# Editing a minibinder against the lipoprotein LptE

A tryptophan near the amino terminus marked one end of the site on LptE, an LPS-assembly lipoprotein from a gammaproteobacterium. Its helix was largely hydrophobic, while a second helix in the site mixed nonpolar, polar and charged residues. Every structure and binding effect described here was predicted by computation rather than measured.

Target: MTSWQKIRFLCSLIPFILLVSCDYKLRDTSAGLYDVKTSLYYKESSINRDFLGVLEKTLSPKRIYKNKSFDDTDLTLKILDHKITRYSASLGSGARTTEARIEYLLKINIRLTKQEKGIILEIKDQSSYSFDESKILAIEQVENELKKKFFTNSISRINFSLLRLLDENN

Starting binder, 81 residues in three helices: SAYEEMERMAENTLSRQMQQVFIKYRRARRLSRKLLRIADEEGEETGDEEEAREVKREIRRQARRTERAFMRLMRRLAAQQ

Predicted complex (target, then binder):
């Protein structure tokens, strides 16, 4: 085969990389968050501690360095803002809340540690739920489930941002 | 672009399967860029600039085909939740 014929043959294989991926049951050969050492910077708060808990459960906990500067990490994450706010969305008899709304914000800087610049990802989300003051434990469970959903969605979006950064710098 | 589409889809939780498909698309895109570089180098070495142009056009065509297939697959997986 000539050099040009070899190149043309390899070119025809490009779409097949995607097809082979779909046919294989690969173990997680992950790129992104699952395979890097991460320096995480955050202000102490209950929401940031809860987020860290979900993050460590989702990833390998040994890969996360908290509020430390290490030269050998691959990724630096800095939480710039992180808050969850509950509002009364509907009122019933006696001005009691019957529907609540949660608004979620995460603003995070995502930077490859060896790079000077990164990106800022702003994640906003919201949800409403039935609120009955007489069922405090049920309310707490619903709110905890929503918070975990916001965290897992945030982690997924951070991972895709990292994958984009890795492609752009490689 | 496929990255813009992924960012739009990432506003919702993405399944592990969808993340794996995106990783494989990254590999296909990387091969396309490598082959473009190889075609440039071969054209300079041999002087076959017209052949290099034609081969690069074919590489870009296959890359576009792969991007379309990736988007179709991602939309199908998103519909499955």
């Amino acid at each position: 085969m000539t050099s040009w014929q070899k190149i043309r043959f390899l070119c025809s294989l490009i779409p097949f990389i995607l097809l082979v991926s779909c046919d294989y049951k690969l173990r997680d050969t992950s790129a992104g968050l699952y395979d890097v050492k991460t320096s995480l910077y955050y202000k102490e708060s209950s929401i940031n501690r809860d987020f860290l808990g979900v993050l460590e459960k989702t990833l390998s906990p040994k890969r996360i360095y908290k509020n430390k500067s290490f030269d050998d990490t691959d990724l630096t994450l800095k939480i710039l803002d992180h808050k969850i706010t509950r509002y009364s969305a509907s009122l019933g008899s006696g001005a009691r809340t019957t529907e609540a709304r949660i608004e979620y914000l995460l603003k995070i800087n995502i930077r490859l540690t060896k790079q000077e610049k990164g990106i800022i990802l702003e994640i906003k989300d919201q949800s409403s739920y039935s609120f009955d003051e007489s069922k405090i434990l049920a309310i707490e469970q619903v709110e905890n489930e929503l918070k975990k959903k916001f965290f897992t969605n945030s982690i997924s979006r951070i991972n895709f941002s990292l994958l984009r950064l890795l492609d752009e710098n490689n | 672009s496929a990255y813009e589409e992924m960012e739009r889809m990432a506003e919702n939780t993405l399944s592990r399967q969808m993340q794996q498909v995106f990783i494989k698309y990254r590999r296909a895109r990387r091969l396309s860029r490598k082959l473009l570089r190889i075609a440039d180098e071969e054209g300079e070495e041999t002087g076959d600039e017209e052949e290099a142009r034609e081969v690069k056009r074919e590489i870009r065509r296959q890359a576009r085909r792969t991007e379309r297939a990736f988007m179709r697959l991602m939309r199908r997986l998103a519909a499955q939740q």

Each step edited the working design, the best binder up to that point, and was judged against it.

## Step 1: F22Q, A39K

With F22Q and A39K in place, the binder was predicted to underperform the working design, and no reliable complex emerged. Binder Phe22 had rested on target Phe160 and Leu163, a nonpolar patch that glutamine may suit poorly, although A39K could also have been responsible.

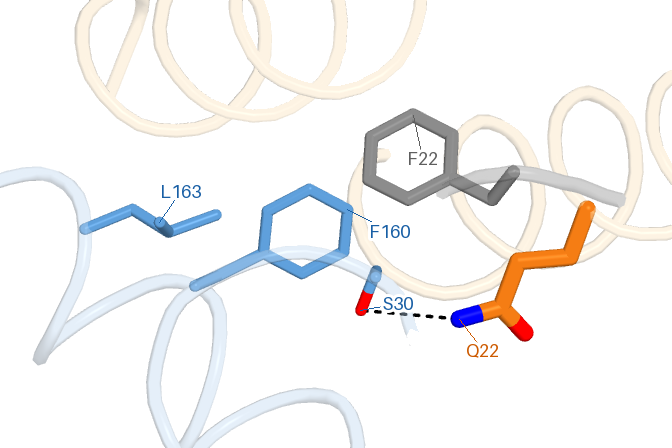
F22Q near target Phe160 and Leu163, with the old side chain gray, the new one orange and target residues blue. Each close-up shows one of several predicted models, with close polar atoms joined by dashes; the text goes by what most predictions agree on, which may be fewer bonds.

## Step 2: N12Q, L73M

Under N12Q and L73M, the modelled interaction was essentially unaffected, and neither was kept. Both positions had lacked steady contacts. Binder Met73 reached target Leu18 and binder Gln12 grazed target Arg157, but binder Arg26 left target Leu163.

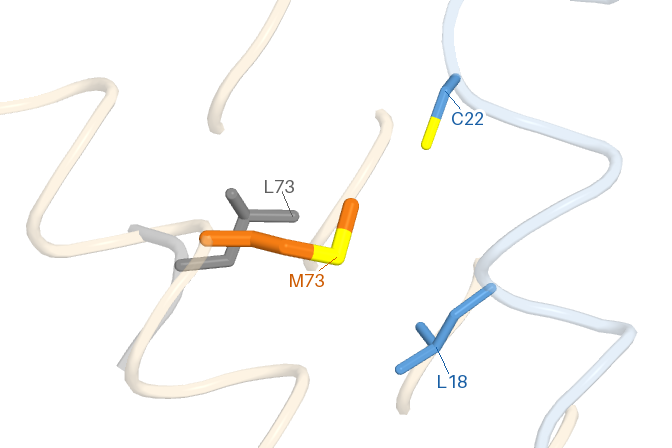
L73M beside target Leu18 and Cys22.

## Step 3: Q19Y, R26F, A39L

The Q19Y, R26F, A39L variant was expected to associate less readily and had no dependable placement. It enlarged binder Gln19, which lay against target Phe160, and removed the charge pairing binder Arg26 with target Asp167. Crowding or lost attraction could have contributed.

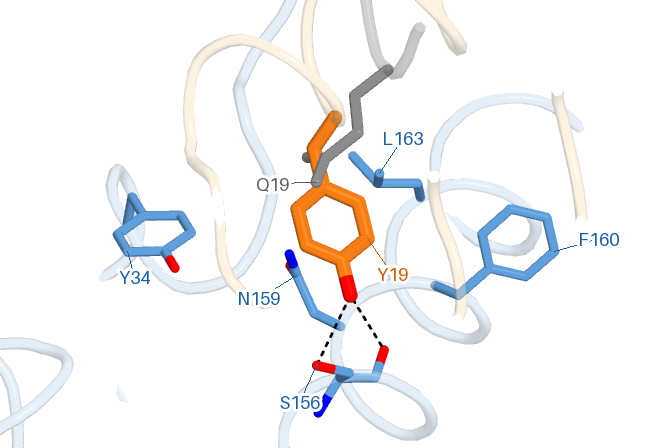
Q19Y among target Tyr34, Ser156, Asn159, Phe160 and Leu163.

## Step 4: K24R, R26K, S32A, I38M

Per the model, K24R, R26K, S32A and I38M probably enhanced recognition, and they entered the working design. The binder shifted, and its Lys26 paired with target Glu168 instead of Asp167, though close to the like-charged Arg164. The other edited positions kept their partners. Binder Glu11 gained a salt bridge to target Arg157 and contact with Phe160, perhaps outweighing contacts lost by binder Tyr3 and Met6. No single edit could be credited.

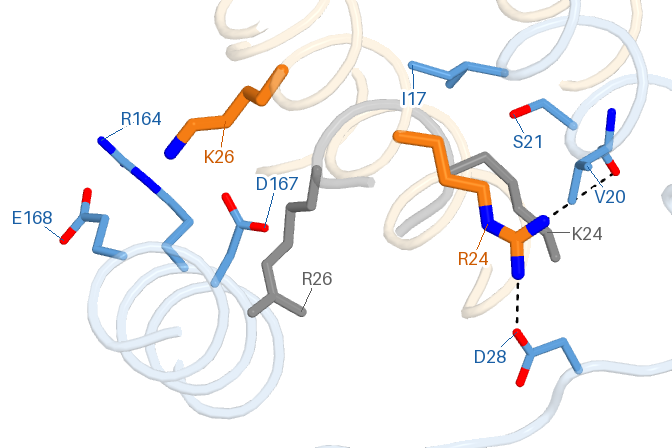
K24R and R26K with target Ser21, Arg164, Asp167 and Glu168.

## Step 5: E7S, E11D, V55T

Carrying E7S, E11D and V55T, the binder appeared in prediction to fall far behind, with no trustworthy complex. Binder Glu7 and Glu11 had paired with target Arg164 and Arg157, and binder Val55 had nestled against target Trp4, Ile7 and Arg8. The edits plausibly disturbed both ends of the interface.

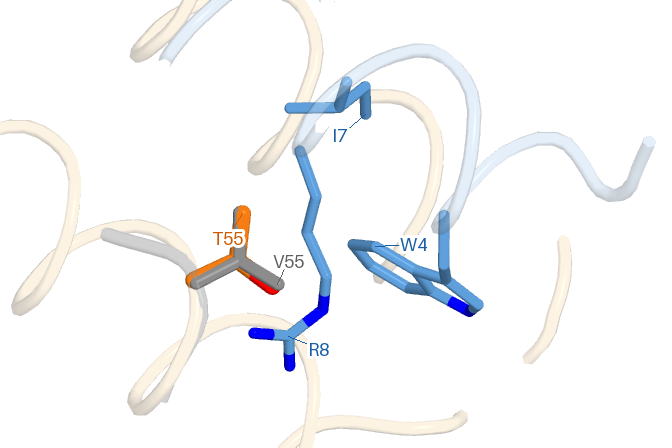
V55T, laid onto the earlier design's pose, with target Trp4, Ile7 and Arg8.

## Step 6: E7R, R16M, Q62L, F70Y

With E7R, R16M, Q62L and F70Y, the interaction was predicted to be disfavoured. Binder residue 7 now brought a positive charge to target Arg164, its former salt-bridge partner. That repulsion may have outweighed new contacts from binder Met16 to target Asn159 and from binder Tyr70 to the target's Leu18 backbone. Binder Leu62 stayed on target Cys11.

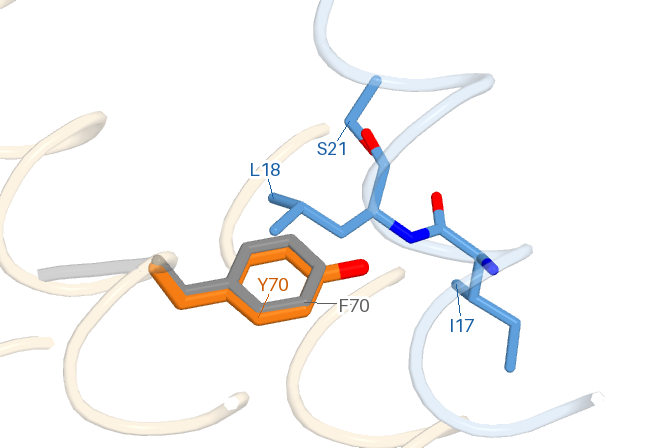
F70Y beside target Ile17, Leu18 and Ser21.

## Step 7: T13A, V21L, K26F, M38F

The target was computed to associate less readily with the T13A, V21L, K26F, M38F variant. Binder Phe26 lay on target Leu163 but could not pair with Glu168. The binder moved, losing its residue 13 backbone hydrogen bond to target Ser156 and its Glu11 salt bridge to target Arg157. Added hydrophobic bulk apparently did not repay these polar losses.

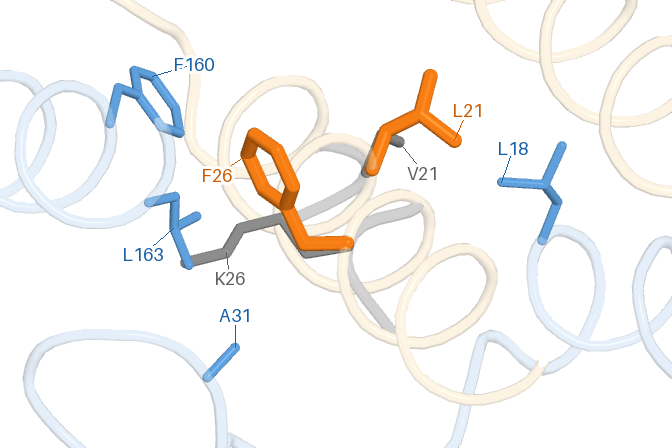
K26F and V21L near target Leu18, Phe160 and Leu163, with the old binder laid onto the new pose.

## Step 8: T13S, L14Q

According to the model, T13S and L14Q probably improved recognition, and both were carried forward. Binder Ser13 kept the backbone bond to target Ser156. Binder Leu14 had leaned on target Asn153, whereas glutamine only brushed Thr152, Asn153 and Ser156. A polar loop may suit these polar neighbours, but the contacts did not explain the gain.

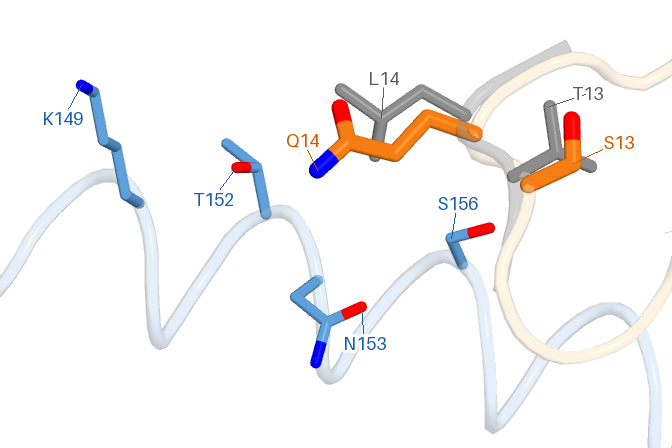
L14Q and T13S beside target Lys149, Thr152, Asn153 and Ser156.

## Step 9: Q14H, Q19N, A28L

With Q14H, Q19N and A28L in place, predicted binding was far poorer and the arrangement uncertain. Binder Gln19 had hydrogen-bonded to target Ser156 and Asn159, which the shorter asparagine might not reach. Leucine might also have been too large where binder Ala28 met target Ile17.

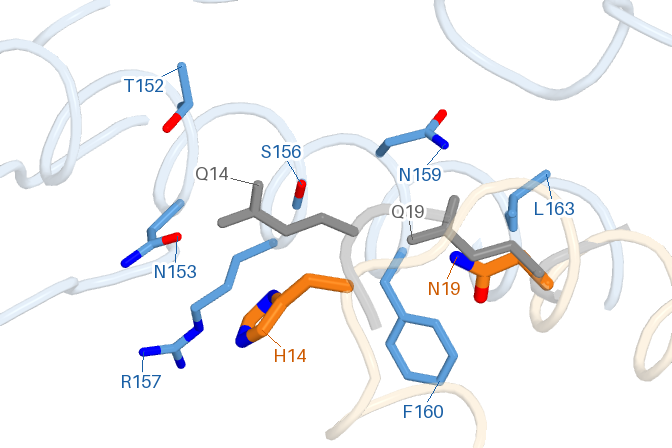
Q14H and Q19N with target Asn153, Ser156, Asn159 and Phe160.

## Step 10: E7N, L31F, A39K, Q62R

Under E7N, L31F, A39K and Q62R, the computed interaction was disfavoured. Binder residue 7 lost its salt bridge to target Arg164, and binder residue 31 left target Ile14. In the shifted complex, binder Lys39 and Arg62 reached target Ile7 and Pro15, but binder Leu35 left target Leu10 and Cys11, suggesting a poorer hydrophobic fit.

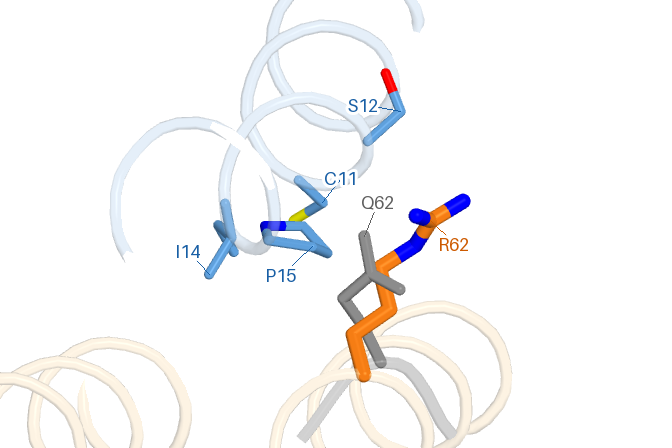
Q62R beside target Cys11, Ile14 and Pro15.

## Step 11: F22Y, I23V, D48M, E51D

The F22Y, I23V, D48M, E51D variant was expected to associate far less readily, and no convincing complex formed. Binder Phe22 had met target Phe160, binder Ile23 had covered target Leu163, and binder Glu51 had paired with target Arg8. Even conservative replacements may have spoiled these contacts, though their effects could not be separated from D48M.

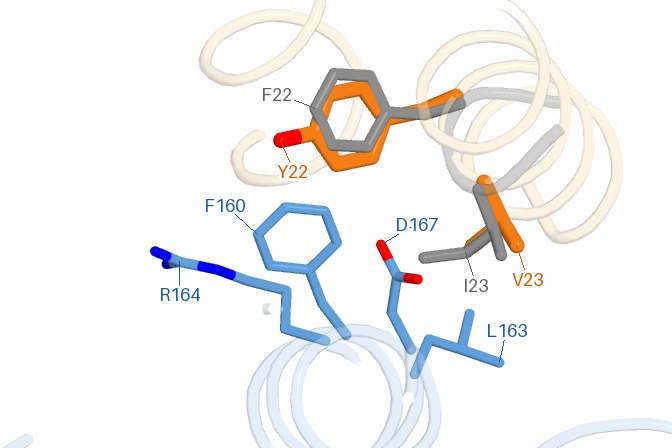
I23V and F22Y with target Phe160, Leu163, Arg164 and Asp167.

## Step 12: E11I, E58K

Per the model, E11I and E58K probably impaired recognition. Binder Ile11 still lay against target Arg157 and Phe160 but formed no salt bridge, while binder Lys58 replaced an attraction to target Arg8 with a like charge. Both target arginines seemed to prefer acidic partners.

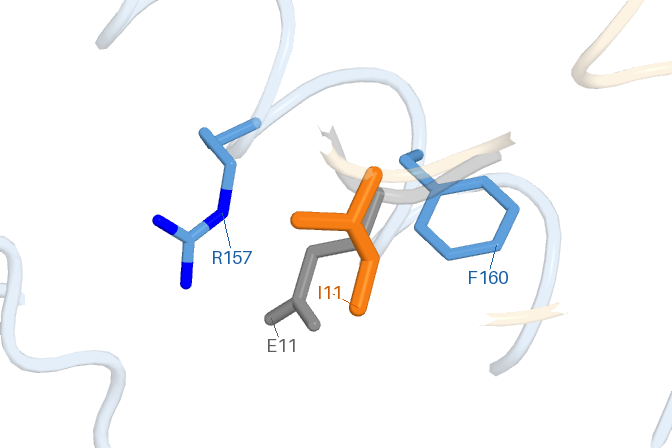
E11I against target Arg157 and Phe160.

## Step 13: K26R

With K26R in place, the binder was predicted to outbind the working design, and the edit was kept. Binder Lys26 had by then only grazed the target. The restored arginine lay against target Arg164 and formed salt bridges with Asp167 and Glu168, presumably because its broad guanidinium group could span neighbouring acids.

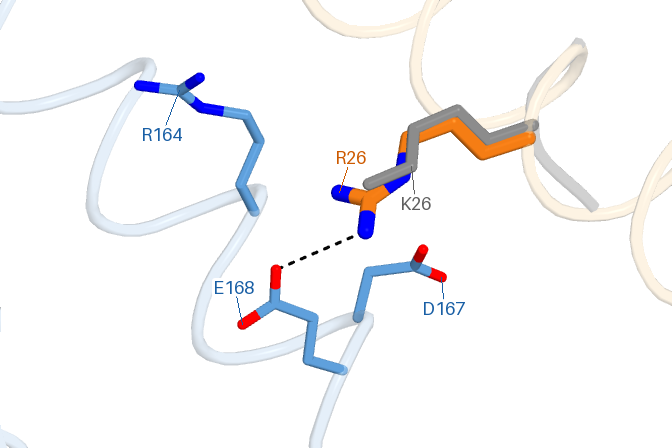
K26R with target Arg164, Asp167 and Glu168.

## Step 14: V55M

Under V55M, the modelled interaction was about the same, so valine stayed. Methionine met the same target residues, Trp4, Ile7 and Arg8, while binder Ala52 and Gln62 lost some packing. The longer nonpolar chain seemed tolerated without adding anything.

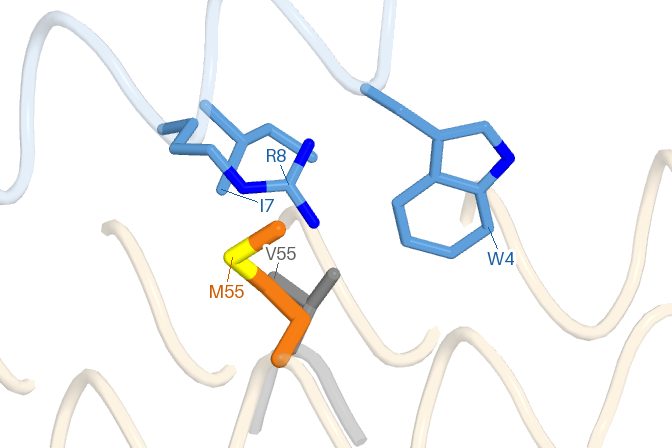
V55M against target Trp4, Ile7 and Arg8.

## Step 15: R16S

The R16S variant was computed to associate about as readily as the working design and was not kept. Binder residue 16 exchanged packing on target Tyr34 for hydrogen bonds to target Asp28 and Asn159, apparently an even trade.

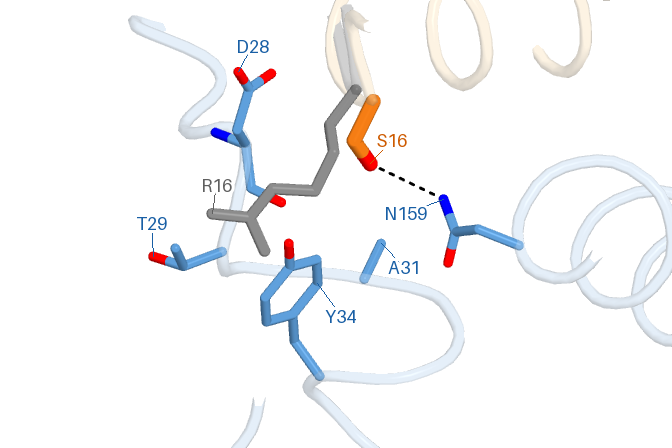
R16S among target Asp28, Tyr34 and Asn159.

## Step 16: R27K, E42L, F70A

In the model, R27K, E42L and F70A probably enhanced recognition, and they joined the working design. Binder Leu42 took over glutamate's contacts with target Ser3 and Trp4, perhaps suiting the indole ring better. Binder Lys27 gave up the salt bridge to target Asp167. Binder Ala70 kept target Leu18 but left Ile17, possibly making room for the packing gained by binder Arg24, Leu31 and Thr66. The credit belonged to the set.

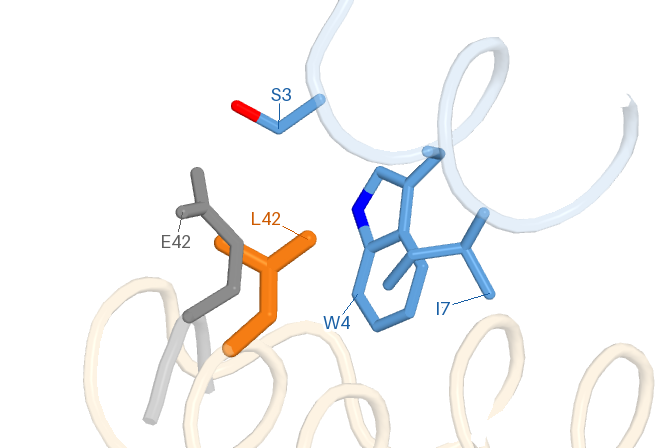
E42L beside target Ser3, Trp4 and Ile7.

## Step 17: E7Q, D48M

With E7Q and D48M, the binder was predicted to underperform the working design. Binder Gln7 stayed on target Phe160 without the salt bridge to Arg164, and binder Met48 stayed on target Trp4 without aspartate's hydrogen bond. Packing alone seemed insufficient.

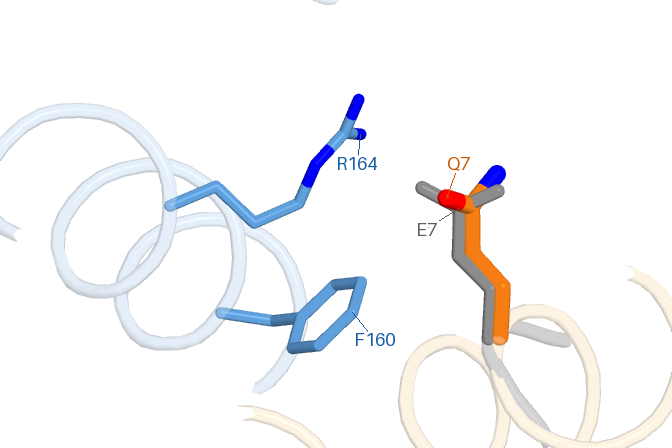
E7Q with target Phe160 and Arg164.

## Step 18: R16F, Q20R, R24K, L35F

Under R16F, Q20R, R24K and L35F, the predicted interaction was disfavoured. Binder Arg20 traded a hydrogen bond to the target's Ser30 backbone for a salt bridge to Asp28, and binder Phe16 moved off target Tyr34. Binder Lys24 loosened from target Leu18 and Val20. Binder Phe35 kept its partners, but its bulk may explain why binder Leu31 left target Ile14 and Ile17.

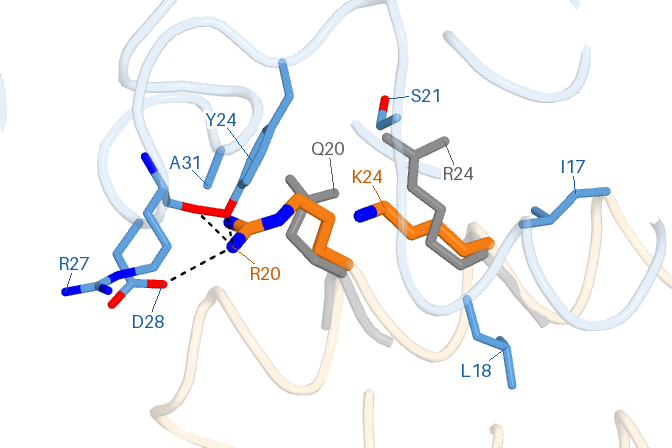
R24K and Q20R near target Ile17, Leu18, Ser21 and Asp28.

## What the target asks of a binder

The best design overall came from step 16. It was predicted to bind far better than the starting binder, with a confidently modelled interface.

Final binder: SAYEEMERMAENSQSRQMQQVFIRYRKARRLARKLLRMADELGEETGDEEEAREVKREIRRQARRTERAAMRLMRRLAAQQ

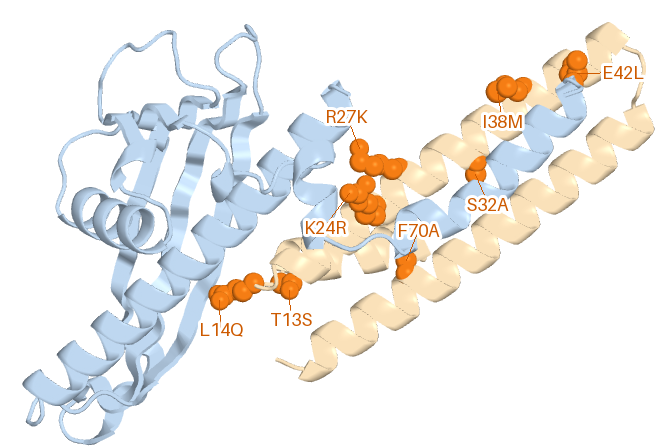
The final complex, with the target pale blue, the binder pale orange and side chains differing from the start as orange spheres.

Along the target's hydrophobic helix, from Trp4 to Leu18, the predictions favored small or aliphatic partners: binder Ala28, Leu31, Leu35, Met38, Leu42, Val55 and Ala70. Binder Asp48 hydrogen-bonded to target Trp4, and binder Glu51 and Glu54 paired with target Arg8.

On the other helix, they favored binder Phe22 and Ile23 over target Phe160 and Leu163, with binder Ser13, Gln14 and Gln19 supplying hydrogen bonds nearby. Charges were complementary: binder Glu7 and Glu11 faced target Arg164 and Arg157, and binder Arg26 faced target Asp167 and Glu168.

The predictions argued against removing or reversing those charges, shortening binder Gln19, and placing aromatic rings at binder positions 26, 31, 35 or 38. Most of these preferences were inferred from combined edits; the best isolated evidence favored arginine over lysine at binder position 26.